The surface covered by this binder ran from an exposed loop, across a helix bearing acidic and aromatic side chains, to a small patch of arginine and leucine. It belonged to a metal-sulfur cluster assembly factor from a Gemmatimonadota bacterium.

Target sequence: MLAVLDEVLDPELPISVVELGLVYGVDFRDGRATVDLTFTATACPCMDFIRQDVTDRIEREPWVRSVEINEVWDPPWTTARISEDGRRKLGRLGVGA

Starting minibinder, 63 residues: SEEKRELVEILLEYIAYLTRLFARFIRRNEFESEGALREVIEYFIRVVRTQINRIRNILEAPN

Structure prediction before any mutation:
């Protein structure tokens, strides 16, 4: 499931929602996918885009019958959650330096 | 340089991804007002401009 989400890119940074550390949890049971997503700021316009894109990507998998997205704000997201691969990509592009 | 070319290609591919993402979002969602639709379009324009500026900065950077 995380490999699937690694294809979903942030709408403001050229790295995946997984590399950015937005995925707090994933559960898949009996054809039902549940994803715990956080966001870098409240009232961010990107939230609806990410929610829809995550749902769309997971629904393309043949074993998935439903997708539920839960917004999670505790613990709050920090830059410490960005993966090593994500930091490397951003560093090459001069983003967040 | 080869590094600059690779970075520009990454950002161009990302712009293509964003274009498809926003087009799908606009097609599949109902908007409460013309203003709500405008806000989505302005957001898209803003994020694409950010990527274009990154490309420009890469091209203008010393090697």
């Amino acid at each position: 499931m995380l490999a699937v989400l690694d294809e979903v890119l942030d709408p403001e940074l050229p790295i995946s929602v997984v590399e950015l550390g937005l995925v707090y949890g994933v559960d898949f049971r009996d054809g039902r996918a549940t994803v715990d997503l956080t966001f870098t700021a409240t009232a961010c316009p990107c939230m609806d885009f990410i929610r829809q894109d995550v749902t769309d990507r997971i629904e393309r998998e043949p074993w998935v019958r439903s997708v539920e997205i839960n917004e999670v704000w505790d613990p709050p997201w920090t830059t410490a959650r960005i993966s090593e691969d994500g930091r490397r990509k951003l560093g090459r592009l001069g983003v967040g330096a | 340089s080869e590094e600059k070319r690779e970075l520009v290609e990454i950002l161009l591919e990302y712009i293509a991804y964003l274009t498809r993402l926003f087009a799908r979002f606009i097609r599949r969602n109902e908007f409460e007002s013309e203003g709500a639709l405008r806000e989505v379009i302005e957001y898209f324009i803003r994020v694409v401009r950010t990527q274009i500026n990154r490309i420009r900065n890469i091209l203008e950077a010393p090697n």

The binder's first helix lay along the target's Arg92 and Leu93, the loop from Leu9 to Pro14, and the helix carrying Phe49, Asp53 and Asp56. Its second helix faced target Glu12, Pro45 and Phe49. Structures and effects on binding were all computed, not measured. Each variant was made from and compared with the parent, meaning the best design up to that point.

For Y14I/V47M, the prediction was much weaker binding than the parent's. Binder Tyr14 had rested against the target loop, hydrogen-bonding to the backbone of Asp10, Glu12 and Leu13, while binder Val47 only grazed that loop. The variant could not be placed reliably on the target. Isoleucine has neither ring nor hydroxyl, which suggested a cause, although Met47 may have contributed.

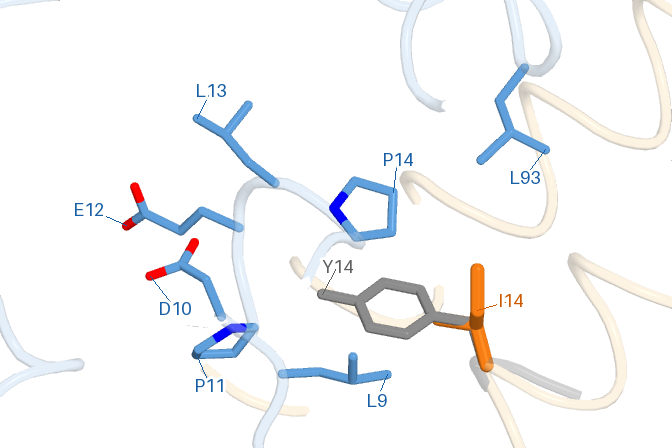
Y14I beside the target loop from Leu9 to Pro14, with the old side chain gray, the new one orange and target residues blue. These views use one predicted model apiece and draw its polar contacts as dashes; the text goes by what most predictions agree on, which may be fewer bonds.

With R24K/Y43F, predicted binding deteriorated. Binder Phe43 kept the ring contacts of tyrosine but, lacking the hydroxyl, lost the hydrogen bond to target Glu12. At binder position 24, the salt bridge moved from target Asp53 to Asp56. Either change could have been responsible.

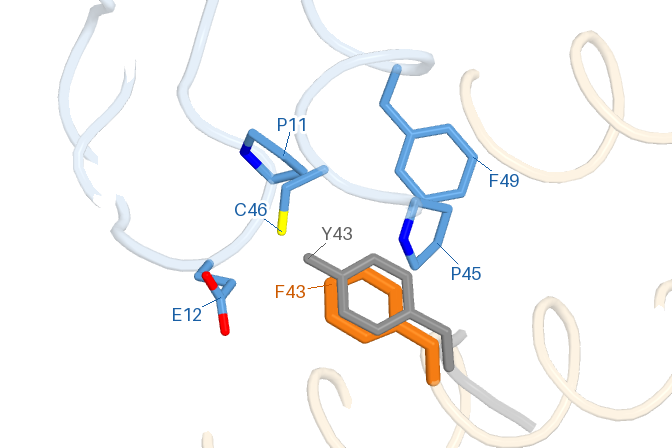
Y43F among target Glu12, Pro45, Cys46 and Phe49.

Once L18M/V40P was introduced, the modelled interaction weakened sharply. Binder Met18 still met target Pro11, as leucine had, but binder Pro40 retained little of valine's contact with target Phe49. Proline cannot donate a backbone hydrogen bond, so disturbance of the second helix was a plausible explanation.

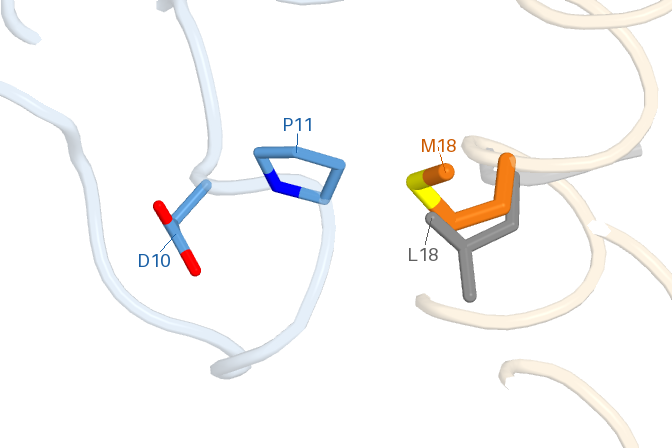
L18M next to target Asp10 and Pro11.

Swapped into the parent, E3R/F25Y left computed binding about the same. Binder Arg3 gave up glutamate's salt bridge to target Arg92, while binder Tyr25 covered target Asp48, Phe49 and Gln52 as phenylalanine had. That bridge appeared dispensable, and the starting design remained the parent.

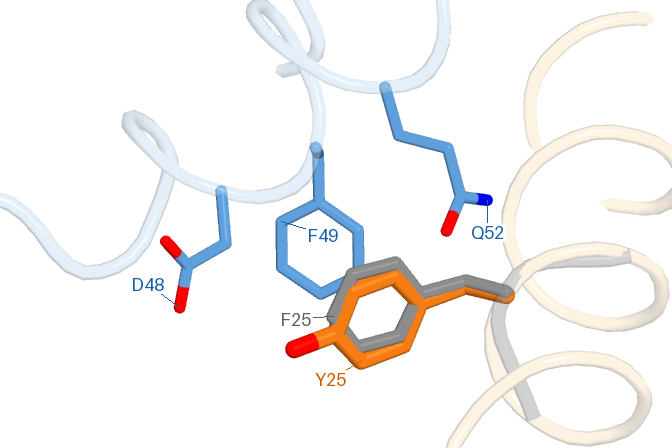
F25Y with target Asp48, Phe49 and Gln52.

Variant L7N/Y14N was predicted to lower affinity greatly. Binder Asn7 exchanged leucine's packing against target Arg92 for hydrogen bonds and still touched target Leu93. The short binder Asn14 reached only Pro14 of the target loop and lost tyrosine's backbone hydrogen bonds. New polar contacts apparently could not make up for the larger side chains.

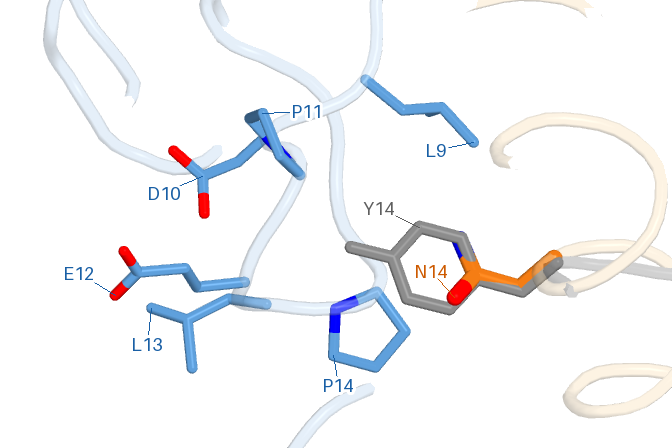
Y14N beside target residues Leu9 through Pro14.

Following R28K/Q51N, predicted binding was enhanced, and this variant became the parent. Binder Lys28 preserved arginine's salt bridge to target Asp56, and binder Asn51 withdrew from glutamine's faint contact with target Glu12. Elsewhere, binder Ile10 and Leu11 gained contacts with target Leu93 and Pro14, respectively, and binder Tyr14 added a hydrogen bond to the backbone of target Pro11 while losing packing against Glu12. The first helix may have settled more favorably, but the replaced residues' own contacts did not explain the gain.

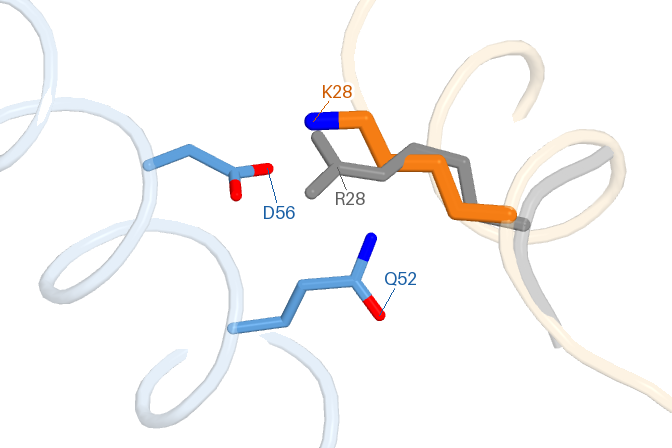
R28K near target Gln52 and Asp56.

For R24Y/K28M, the computed result was far weaker binding, with no dependable placement on the target. Binder Arg24 and Lys28 had paired with target Asp53 and Asp56. Both replacements removed a positive charge, suggesting that this acidic stretch needed a complementary partner.

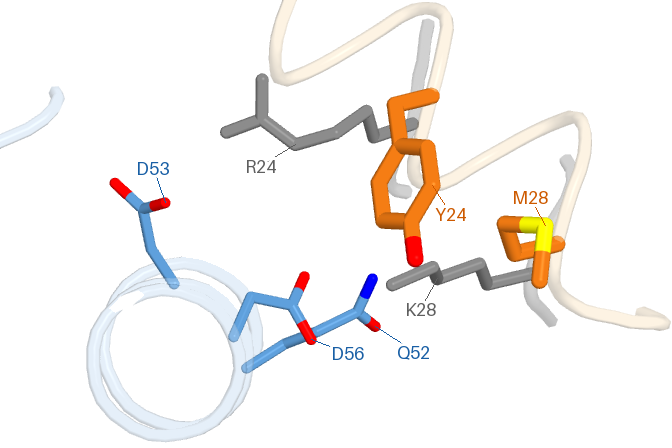
R24Y/K28M laid onto the parent's pose, with target Gln52, Asp53 and Asp56.

With I10W/Y17E, modelled binding deteriorated severely. Binder Trp10 extended isoleucine's contact with target Leu93 to Lys89 and Arg92. Binder Glu17 still touched target Leu9 but lost tyrosine's hydrogen bonds to the Leu9 backbone and to target Asp53. That loss, together with a negative charge near an acidic surface, probably outweighed any benefit from tryptophan.

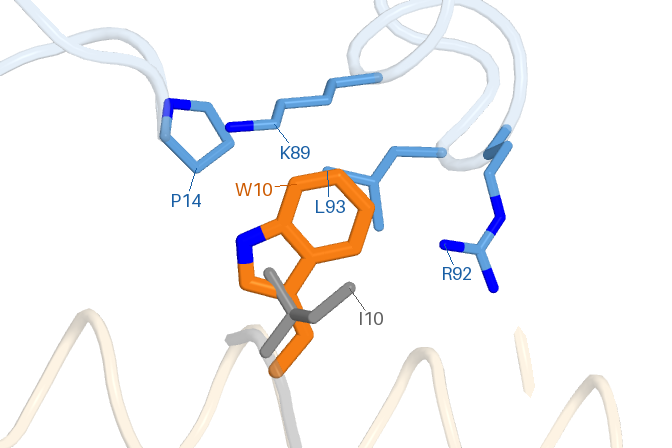
I10W among target Pro14, Lys89, Arg92 and Leu93.

Once L11E/Y43R was introduced, the predicted interaction became much weaker. Binder Arg43 formed a salt bridge with target Glu12 in place of tyrosine's hydrogen bond, but both it and binder Val40 lost contact with target Phe49. Binder Glu11 kept target Leu93 and lost Pro14, and binder Arg54 lost its bond to the target backbone. A salt bridge seemed a poor exchange for this nonpolar packing.

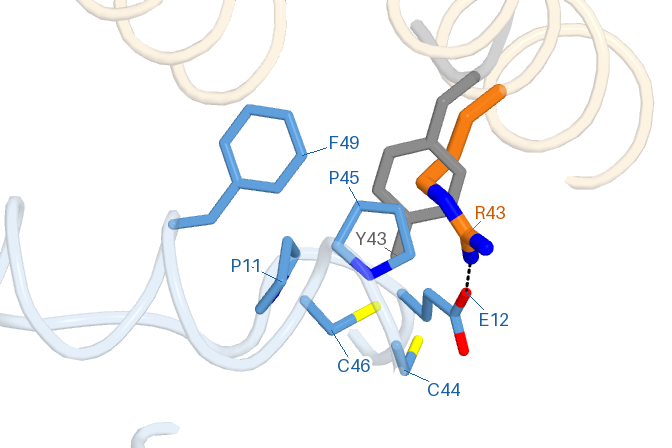
Y43R with target Glu12, Pro45, Cys46 and Phe49.

Placed in the parent, I10E/K28Q impaired computed binding. Binder Glu10 traded isoleucine's contact with target Leu93 for a salt bridge to target Arg92, while binder Glu3 and Glu6 lost theirs to the same arginine. Neutral binder Gln28 hydrogen-bonded to target Gln52 instead of pairing with Asp56. At both sites, a new interaction came at the expense of an old one.

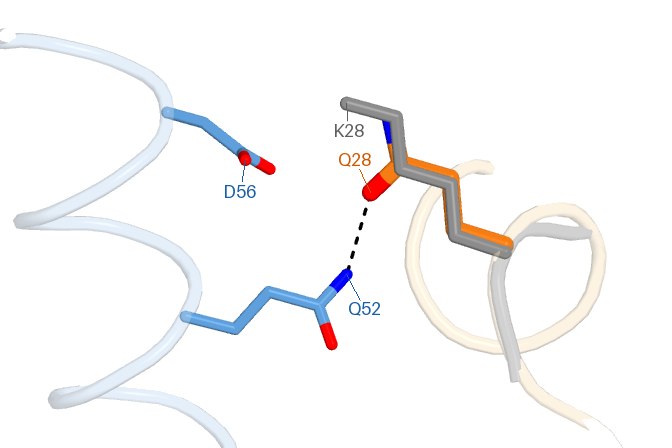
K28Q near target Gln52 and Asp56.

Variant L7A/K28E was classed as affinity-lowering in the predictions. Binder Ala7 was too short to maintain leucine's packing against target Arg92 and Leu93, and binder Glu3 lost its salt bridge. Binder Glu28 hydrogen-bonded to target Gln52 but put a negative charge close to Asp56. Lost packing and repulsion could both have mattered.

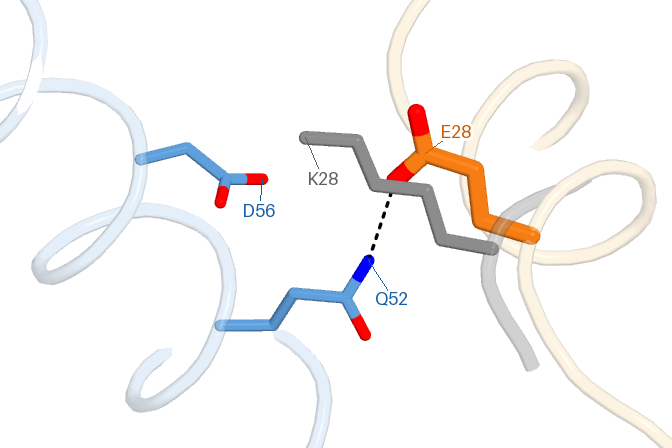
K28E beside target Gln52 and Asp56.

Following F22T/V47L, modelled binding was enhanced, and both replacements joined R28K/Q51N in the parent. The longer binder Leu47 sat against target Pro11 and Glu12, which valine had only brushed. Binder Thr22 still touched target Phe49, and binder Leu21 now reached it too, although binder Tyr43 lost its packing against target Glu12. A closer fit around the loop and Phe49 was a reasonable inference, but neither replacement was tested alone.

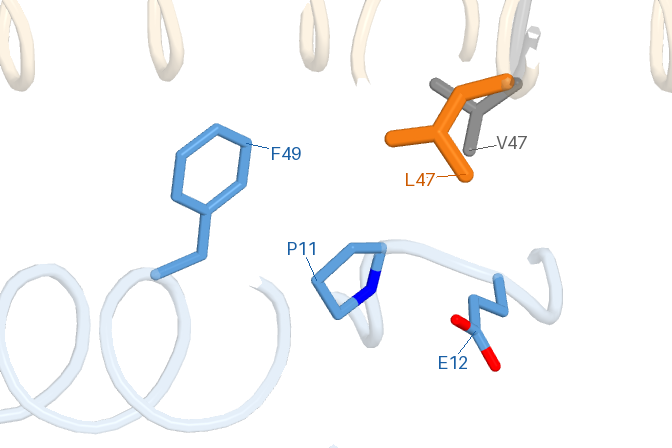
V47L with target Pro11, Glu12 and Phe49.

For Y17Q/R24Q, binding was predicted to fall far below the parent's. Binder Gln17 scarcely reached target Leu9 and made none of tyrosine's hydrogen bonds, while binder Gln24 lost arginine's salt bridge. Target Asp53 was thus deprived of polar partners at both positions, a likely reason for the decline.

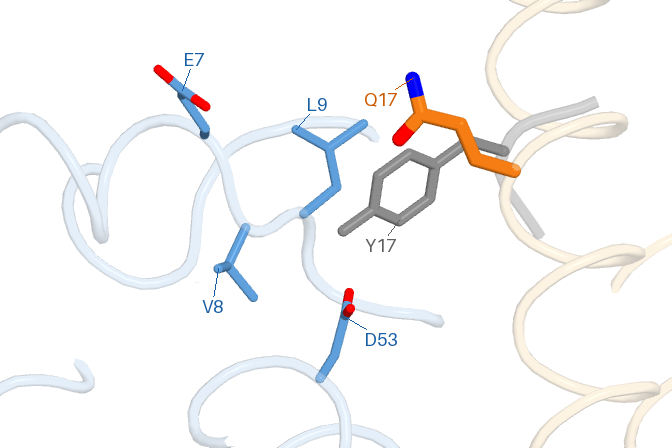
Y17Q near target Glu7, Val8, Leu9 and Asp53.

With Y14W/L21I, computed binding deteriorated greatly. Binder Trp14 still lay against the target loop but made none of tyrosine's backbone hydrogen bonds. Binder Ile21 kept target Phe49 and lost Asp53, and binder Leu11 and Arg54 also lost their loop contacts. Aromatic bulk alone seemed insufficient at position 14, though isoleucine may have shared the blame.

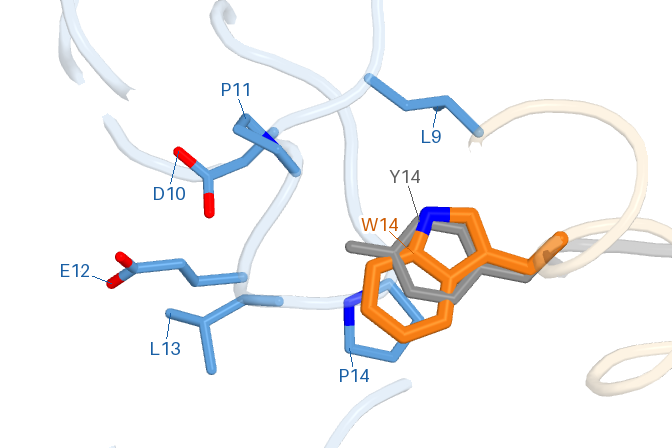
Y14W against the target loop from Leu9 to Pro14.

Once E3A/L18V was introduced, the predicted interaction persisted essentially unaltered, and the parent was retained. The smaller binder Val18 maintained leucine's contact with target Pro11. Binder Ala3 could not form a salt bridge with target Arg92, again suggesting that this bridge contributed little.

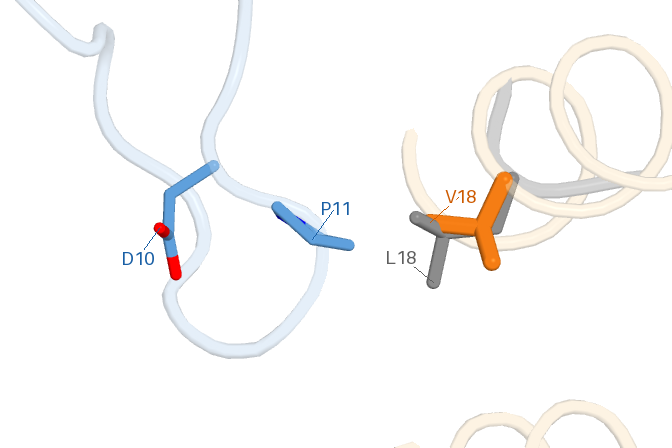
L18V next to target Asp10 and Pro11.

Swapped into the parent, E6D/L21M made no clear difference to modelled binding and was not carried forward. The shorter binder Asp6 lost glutamate's salt bridge to target Arg92. Flexible binder Met21 kept target Phe49 and Asp53 and added Pro11, while binder Thr22 lost contact with Phe49. These changes were either minor or offset one another.

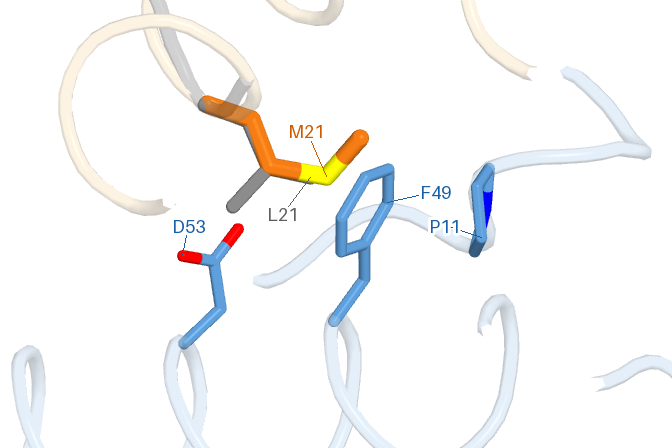
L21M among target Pro11, Phe49 and Asp53.

Variant F25Y/I41V was predicted to roughly preserve affinity, so the parent stayed. Binder Tyr25 kept the ring contacts and added a hydrogen bond to target Asp48, while neither residue at binder position 41 had a lasting target contact. The extra bond may have gained little because water competes for such groups.

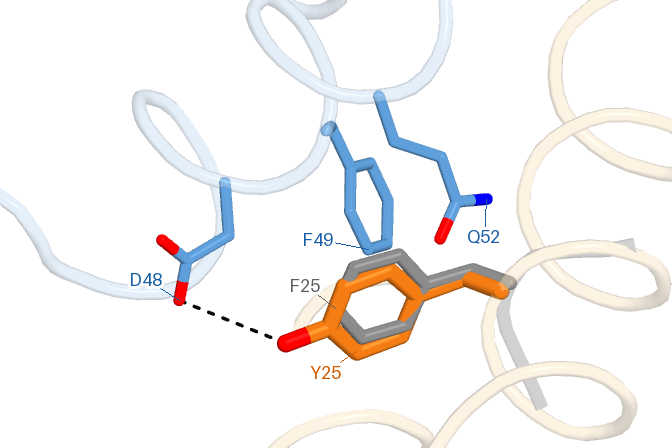
F25Y beside target Asp48, Phe49 and Gln52.

The best design overall carried F22T/R28K/V47L/Q51N. It was predicted to bind far better than the starting design, with a confidently modelled interface.

Final sequence: SEEKRELVEILLEYIAYLTRLTARFIRKNEFESEGALREVIEYFIRLVRTNINRIRNILEAPN

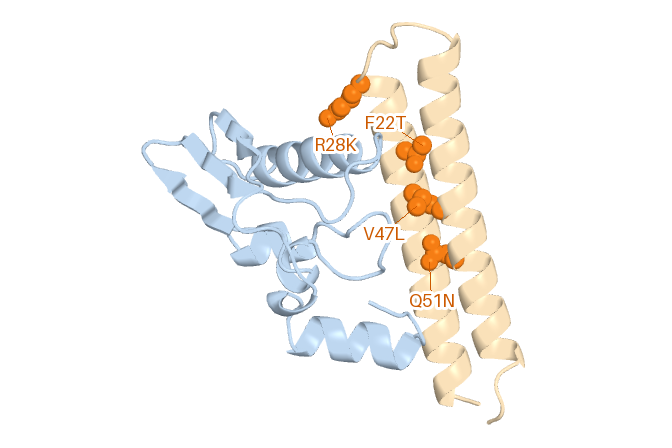
The whole final complex, with the target pale blue, the binder pale orange and the side chains of F22T/R28K/V47L/Q51N as orange spheres.

Because replacements came in pairs, the preferences at individual positions remained inferences. The predictions most consistently favored tyrosine at binder positions 14, 17 and 43, where it combined ring packing with hydrogen bonds to the target's loop backbone, Asp53 or Glu12. They also favored positive side chains at binder positions 24 and 28, opposite target Asp53 and Asp56, and nonpolar ones at 7, 10 and 11, around target Leu93. Binder Leu47 against the target loop was favored together with Thr22, as was binder Lys28 together with Asn51.

The binder had more latitude at positions 3, 6 and 41, and tolerated valine at 18, methionine at 21 and tyrosine at 25. The predictions argued against replacing the tyrosines at 14, 17 and 43, neutralizing or reversing the charges facing the target's acidic helix, putting proline within the second helix, and giving up nonpolar packing for a new polar contact.